The target is an ankyrin repeat domain-containing protein from Microbacteriaceae, and the binder is a 78-residue minibinder.

Target sequence: MDVFLTARMKPATEFFKAFDPSDVARLAQDGRSLVMMALGNTDLASRYEVSNFLLDHGAPLGGPGSGGVTVLHVLFGHAKHDIAEDVKLAQRLIEHGADVNALDDARRLPFLEVLNMKYTDDDLAPIYDLWFQQPVLDFTTESVHGLSPIKSAAKLPYRKSILERMESYVSSHP

Starting binder sequence: MTMEELFKRWLKGEIDEIVPAEEPEEILPGYIPSRERAILEDDEGERWDVKIITYYEPDGVTPVRVRVQVRLIEPGEQ

The two are predicted to dock like this:
Amino acid sequence: MDVFLTARMKPATEFFKAFDPSDVARLAQDGRSLVMMALGNTDLASRYEVSNFLLDHGAPLGGPGSGGVTVLHVLFGHAKHDIAEDVKLAQRLIEHGADVNALDDARRLPFLEVLNMKYTDDDLAPIYDLWFQQPVLDFTTESVHGLSPIKSAAKLPYRKSILERMESYVSSHP
Amino acid sequence: MTMEELFKRWLKGEIDEIVPAEEPEEILPGYIPSRERAILEDDEGERWDVKIITYYEPDGVTPVRVRVQVRLIEPGEQ
């Protein structure tokens, strides 16, 4: 089975059967890396195991996926998460050049994905803390649907704490 | 149902996402969407226009995803 397909669709055991060390730097026809494929895997344990393995072995992050999504859009765009693993993996992705301020083709920032997750602000606090450690943060660029991180949080009934943090940041960083 | 009950369902994992109404509907090829709409009240008396979208397998009865779109109804809105 194709190694890109197994990273995206199969348990980690099947990925490792298909994987050869010469694949580490390969890119799919659309420029996506194996890291990008693994980040899209809906099997929770395999997502983190394969992504971390590939980063351990120097895999590139590659180009954006369909719709211009970056590795951070993909990581946080899932329905199910292990938040502690998300924080560790997002830190590694940022260290390898992922941009917290990247826009996809709809002009959506990755933080919009974080705000949409099915977790409370208290549960998401470690991801929020990771964001606020970054040197420059964009909370105000609007998507093609008129949603910035600030505007989106303001329209959600359960995002009051992160909204206040973002507003404080913007007012102190004109 | 109230906004508080909606939150309890979300915390239990019965709802996968709650997003602003400006977000486009998800397209899940091969699944059948079912839409419910309601006006819900929160603890502070604010009213919310809520659209609940349940995506079913082709059998029409097995839910695979629930996504909720919310919009605050402004005072004086008709």

The site spans helices and loops of the target. Leu147, Leu156, Pro157 and Tyr158 offer nonpolar surface, as do Met117 and Tyr119, while Arg108, Lys118, Lys155 and Lys160 supply positive charge. All structures and binding outcomes here are computed predictions, not measurements. Each candidate makes one substitution in the parent, the best design so far, and is compared with it.

Q: Binder Met3, in the first helix, rests against target Pro157. How would you characterise the impact of M3W on the bound state?

A: The predicted bound state is about as stable as before, and the parent stays. Trp3 also meets Pro157, but gains no new partner, which suggests that the extra bulk has little to add here.

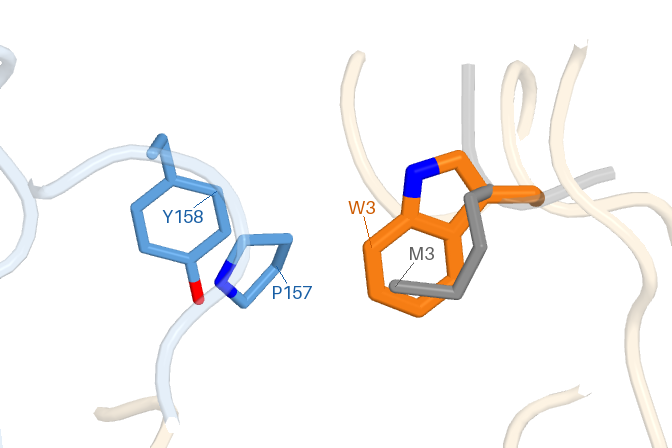
M3W is shown near target Pro157 and Tyr158, with the old side chain gray, the new one orange and target residues blue. Dashes in these pictures mark polar contacts in a single prediction; the discussion ignores those that don't recur across predictions.

Q: Binder Ile18, in the first strand, lies against target Tyr158 and makes a backbone hydrogen bond to it. Might the I18V variant be expected to bind more poorly?

A: Yes, much poorer binding is expected, and Ile18 is kept. The candidate cannot be placed reliably on the target. Valine is only one carbon smaller, so that carbon may matter for seating the strand against the tyrosine ring.

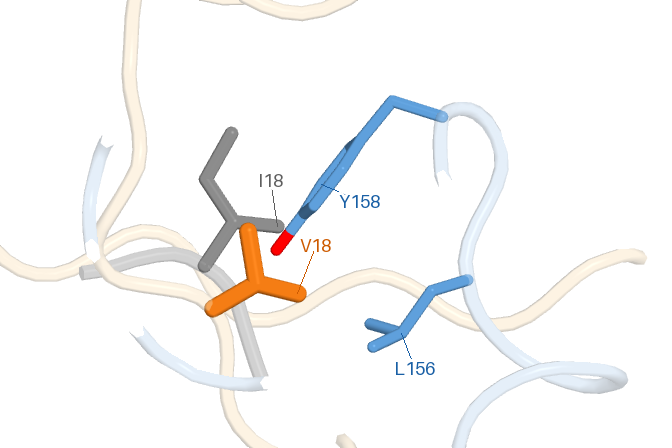
I18V is laid onto the parent's pose beside target Leu156 and Tyr158.

Q: Binder Glu17, in the first strand, sits near the like charge of target Glu113. How would E17D change the binder's engagement with the target?

A: It greatly weakens predicted engagement, so the parent stands. No dependable bound arrangement emerges. Aspartate retains the negative charge and is generally less suited to strands, so it may unsettle this segment without relieving the repulsion.

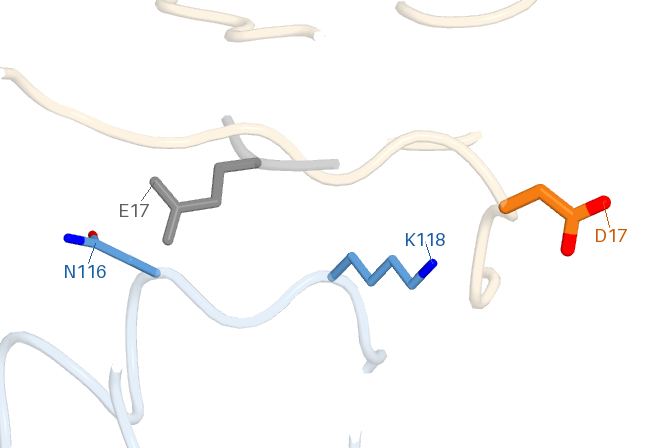
E17D is overlaid on the parent's pose with target Asn116 and Lys118.

Q: Binder Asp16, in a loop, touches target Ala79. What does D16E do to affinity for the target?

A: It sharply lowers predicted affinity and is dropped. The binder's position becomes uncertain. Since the charge is unchanged, the longer side chain may fit the loop badly, though the single alanine contact does not explain so large a loss.

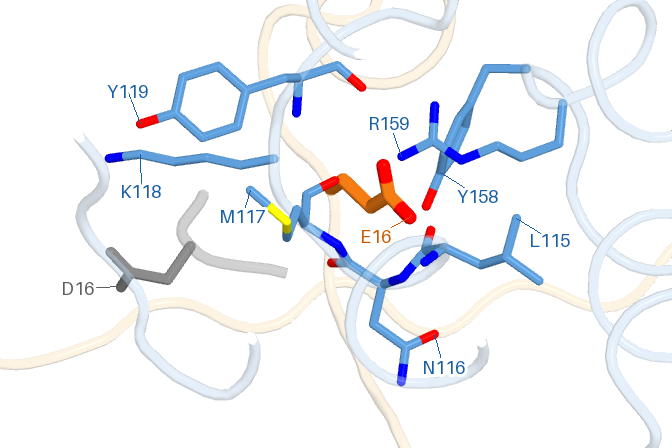
D16E is placed on the parent's pose near target residues including Asn116, Met117, Lys118 and Tyr158.

Q: Binder Pro24, in a loop, leans on target His145. Would you expect P24K to help this binder engage the target?

A: No, it is predicted to hinder engagement severely, and Pro24 stays. The modelled complex is too uncertain to assign contacts. A flexible lysine probably loses the backbone restraint of proline, and it brings positive charge toward an already basic site.

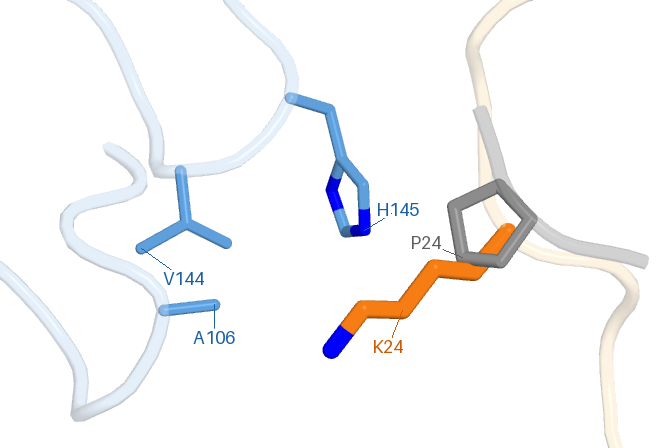
P24K is superimposed on the parent's pose beside target Ala106, Val144 and His145.

Q: Binder Ile15, in a loop, only grazes target Lys118. What impact would I15L have on the bound state?

A: The bound state is predicted to be strongly destabilised, and the parent is retained. The candidate finds no convincing placement. So faint a contact cannot account for this; the branching of isoleucine may instead support the binder's own shape.

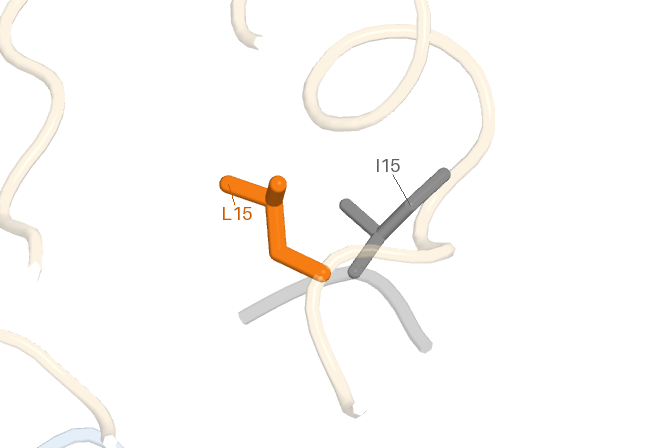
I15L is shown with no target residue near enough to draw.

Q: Binder Ile27, in a loop, has no lasting contact with the target. Might I27P be expected to make binding poorer?

A: No, better binding is predicted, and this candidate becomes the parent. Pro27 has no steady target partner either. Elsewhere, binder Trp10 gains contact with target Arg159, binder Asp16 forms a salt bridge with target Lys118, and binder Glu17 is no longer close to target Glu113. Proline may act indirectly, stiffening the loop in a shape that suits the interface.

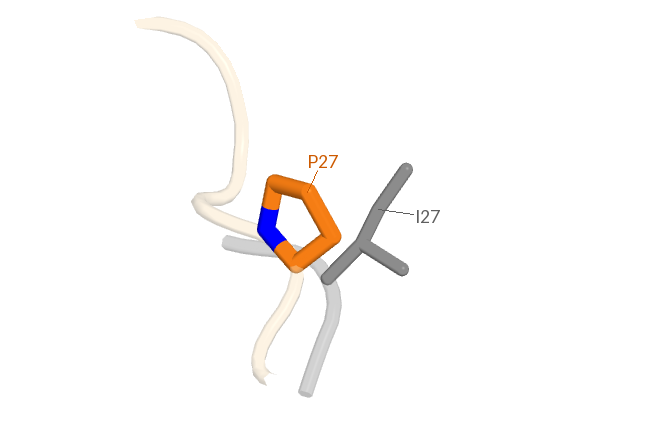
I27P is shown with no target residue within drawing range.

Q: Binder Glu23, in a loop, forms a salt bridge with target Arg108 and touches Leu147. How would E23L alter engagement?

A: Modelled engagement is far weaker, so the substitution is not kept. No trustworthy complex shows where the leucine goes. Losing the charge pair may remove an anchor that this particular parent depends on.

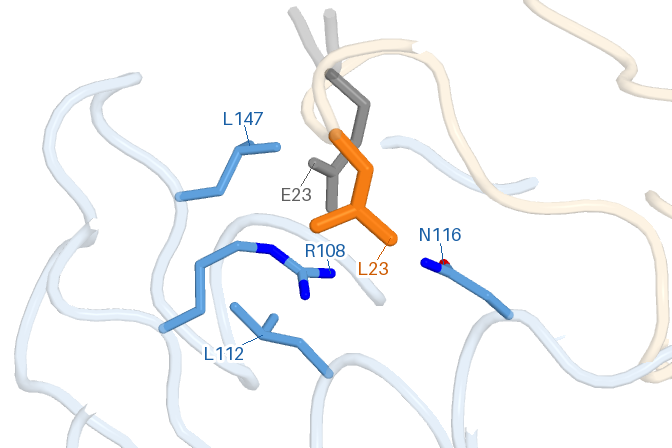
E23L is laid onto the parent's pose among target Arg108, Leu112, Asn116 and Leu147.

Q: Binder Trp10, in the first helix, contacts target Met117, Lys118, Tyr119, Tyr158 and Arg159. What does W10F do to affinity?

A: It lowers predicted affinity, and Trp10 remains. The candidate's placement is unreliable. Phenylalanine is still aromatic, but its smaller ring probably cannot span the two target loops as tryptophan does.

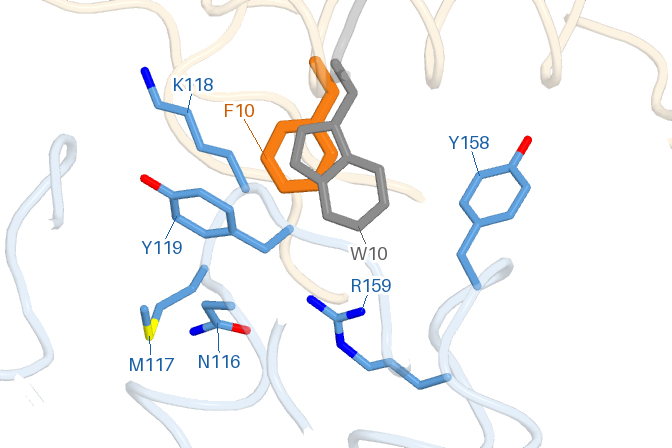
W10F is shown with target Asn116, Met117, Lys118, Tyr119, Tyr158 and Arg159.

Q: In the present parent, binder Met3 touches target Pro157 and makes a backbone hydrogen bond to Tyr158. Would you expect M3Q to help engagement?

A: No, it is expected to hinder engagement, and the parent stays. Gln3 holds no steady target contact. Binder Trp10 loses target Arg159, although binder Ile18 gains a hydrogen bond between its backbone and that of target Asn116. A polar amide is likely a poorer match than methionine for the nonpolar proline ring.

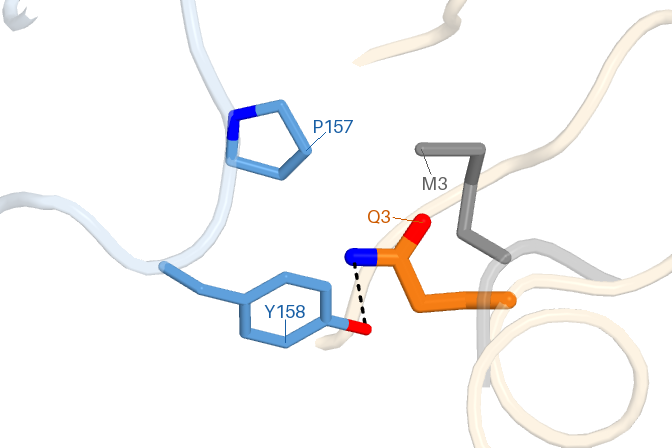
M3Q is shown beside target Pro157 and Tyr158.

Q: Binder Phe7, in the first helix, sits against target Thr120 and Tyr158. How would you describe the effect of F7I on the bound state?

A: The bound state is predicted to be greatly stabilised, and F7I joins I27P in the parent. Ile7 now contacts target Pro157. Binder Leu11 reaches target Tyr119 and Thr120, and binder Ile18 makes its backbone hydrogen bond to Tyr158 again. In exchange, binder Met3 loses its hydrogen bond to Tyr158, and binder Trp10 loses target Tyr119 and Arg159. The smaller branched side chain may let the helix settle more snugly on the site.

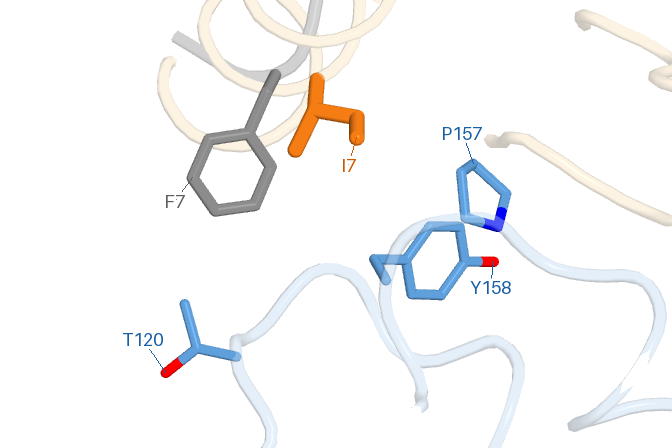
F7I is shown with target Thr120, Pro157 and Tyr158.

Q: Binder Glu22, in a loop, lies along target Leu147 and Lys155 and forms a salt bridge with that lysine. Might the E22D variant bind more poorly?

A: Yes, far poorer binding is expected, so Glu22 is kept. Asp22 preserves the salt bridge but loses the packing. Binder Pro20 also loses target Leu147, binder Trp10 loses target Met117, and the bridge from binder Glu23 to target Arg108 breaks. New contacts from binder Ile7 to target Tyr158, and backbone hydrogen bonds from binder Trp10 and Ile15 to target Lys118, do not compensate. Charge alone seems insufficient: the length of glutamate probably lets it pack and pair at once.

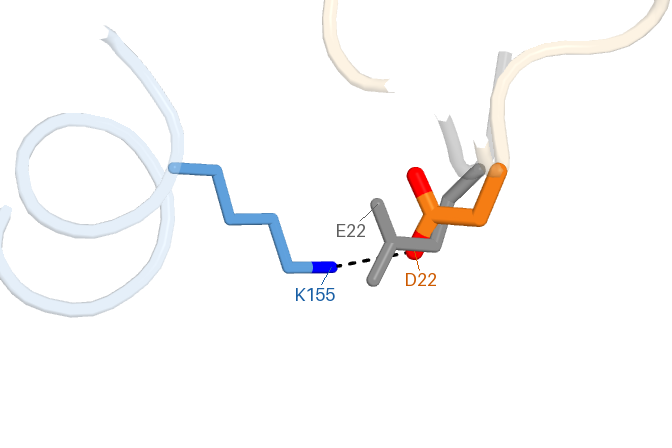
E22D is shown at target Lys155, with the parent binder laid onto the new pose.

Q: Binder Met3 now contacts only target Pro157. How would M3I change engagement with the target?

A: Predicted engagement is essentially unchanged, and the parent keeps methionine. Ile3 maintains the Pro157 contact. Together with M3W, this suggests that the position accepts nonpolar side chains of quite different shapes.

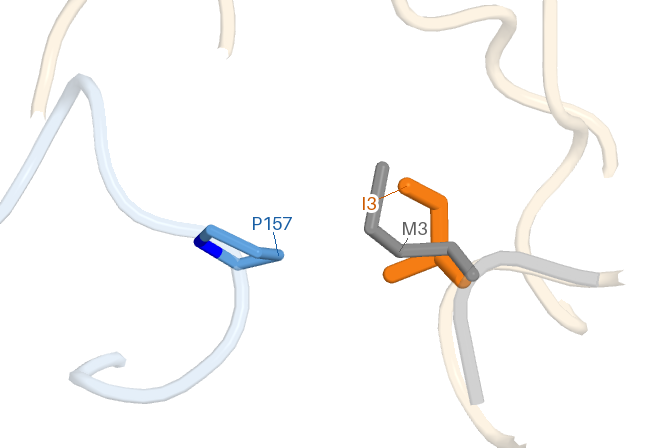
M3I is shown next to target Pro157.

Q: M3K places lysine where binder Met3 meets target Pro157. What does it do to affinity?

A: Computed affinity falls steeply, and the candidate is set aside. Lys3 scarcely reaches Pro157. Binder Ile7, Trp10 and Leu11 lose target Pro157, Met117 and Tyr119 respectively, while binder Val19 gains target Asn116. A positive charge on this nonpolar patch, near basic target residues, plausibly loosens the whole helix face.

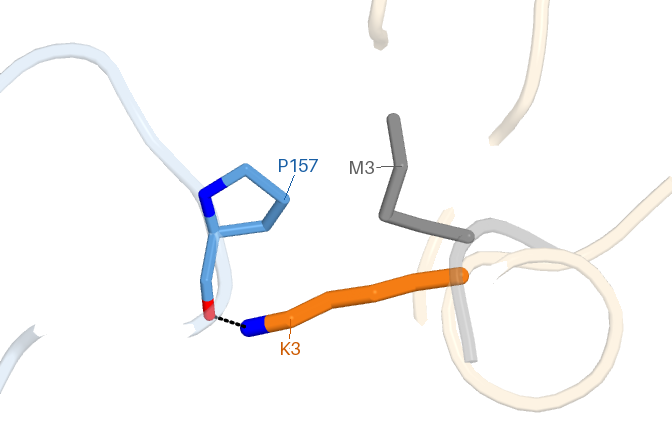
M3K is shown next to target Pro157.

Q: In the parent carrying F7I, binder Glu23 still pairs with target Arg108 and touches Leu147. Would you expect E23L to help engagement here?

A: No, predicted engagement seems unaffected, and Glu23 stays. Leu23 gives up the salt bridge and nestles against target His145 and Leu147. Binder Ile7, Glu44 and Trp48 add packing with target Tyr158, Lys160 and Leu156 respectively. The same substitution fares far worse without F7I, so a better seated helix may allow nonpolar contact to stand in for the charge pair.

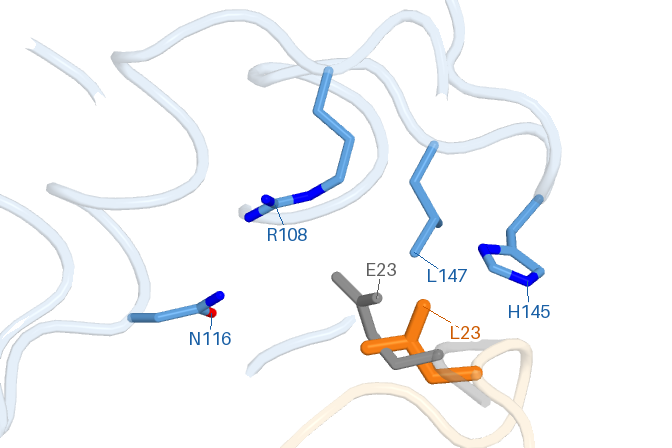
E23L is shown with target Arg108, Asn116, His145 and Leu147.

The best design overall carries I27P and F7I, and is predicted to bind far better than the start, with a confidently modelled interface.

Final binder sequence: MTMEELIKRWLKGEIDEIVPAEEPEEPLPGYIPSRERAILEDDEGERWDVKIITYYEPDGVTPVRVRVQVRLIEPGEQ

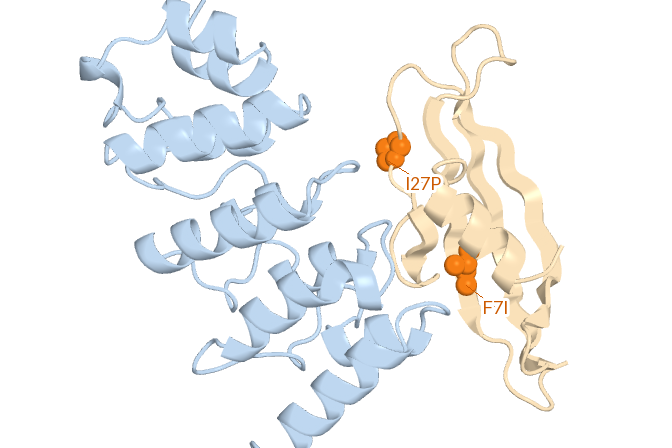
The whole final complex is shown with the target pale blue, the binder pale orange and the side chains from F7I and I27P as orange spheres.

For this target, the predictions favor a nonpolar helix face on the binder. Position 3 suits methionine, isoleucine or tryptophan against target Pro157, and position 7 does better with isoleucine than phenylalanine. The broad ring of binder Trp10 spans target Met117, Lys118 and Tyr158, while binder Leu11 covers target Tyr119 and Thr120. Along the first strand, binder Ile18 holds target Tyr158, and binder Pro20, though never varied, sits among target Leu147, Ser152, Lys155 and Leu156.

Around this core, the favored design pairs binder Glu22 with target Lys155, Glu23 with Arg108, and Glu44 with Lys160. Position 22 appears to need the full reach of glutamate, whereas position 23 tolerates leucine once Ile7 is present. Proline is favored at binder loop positions 24 and 27. The predictions argue against glutamine or lysine at position 3, a smaller ring at position 10, and even conservative substitutions at positions 15 to 18, at least in the starting design.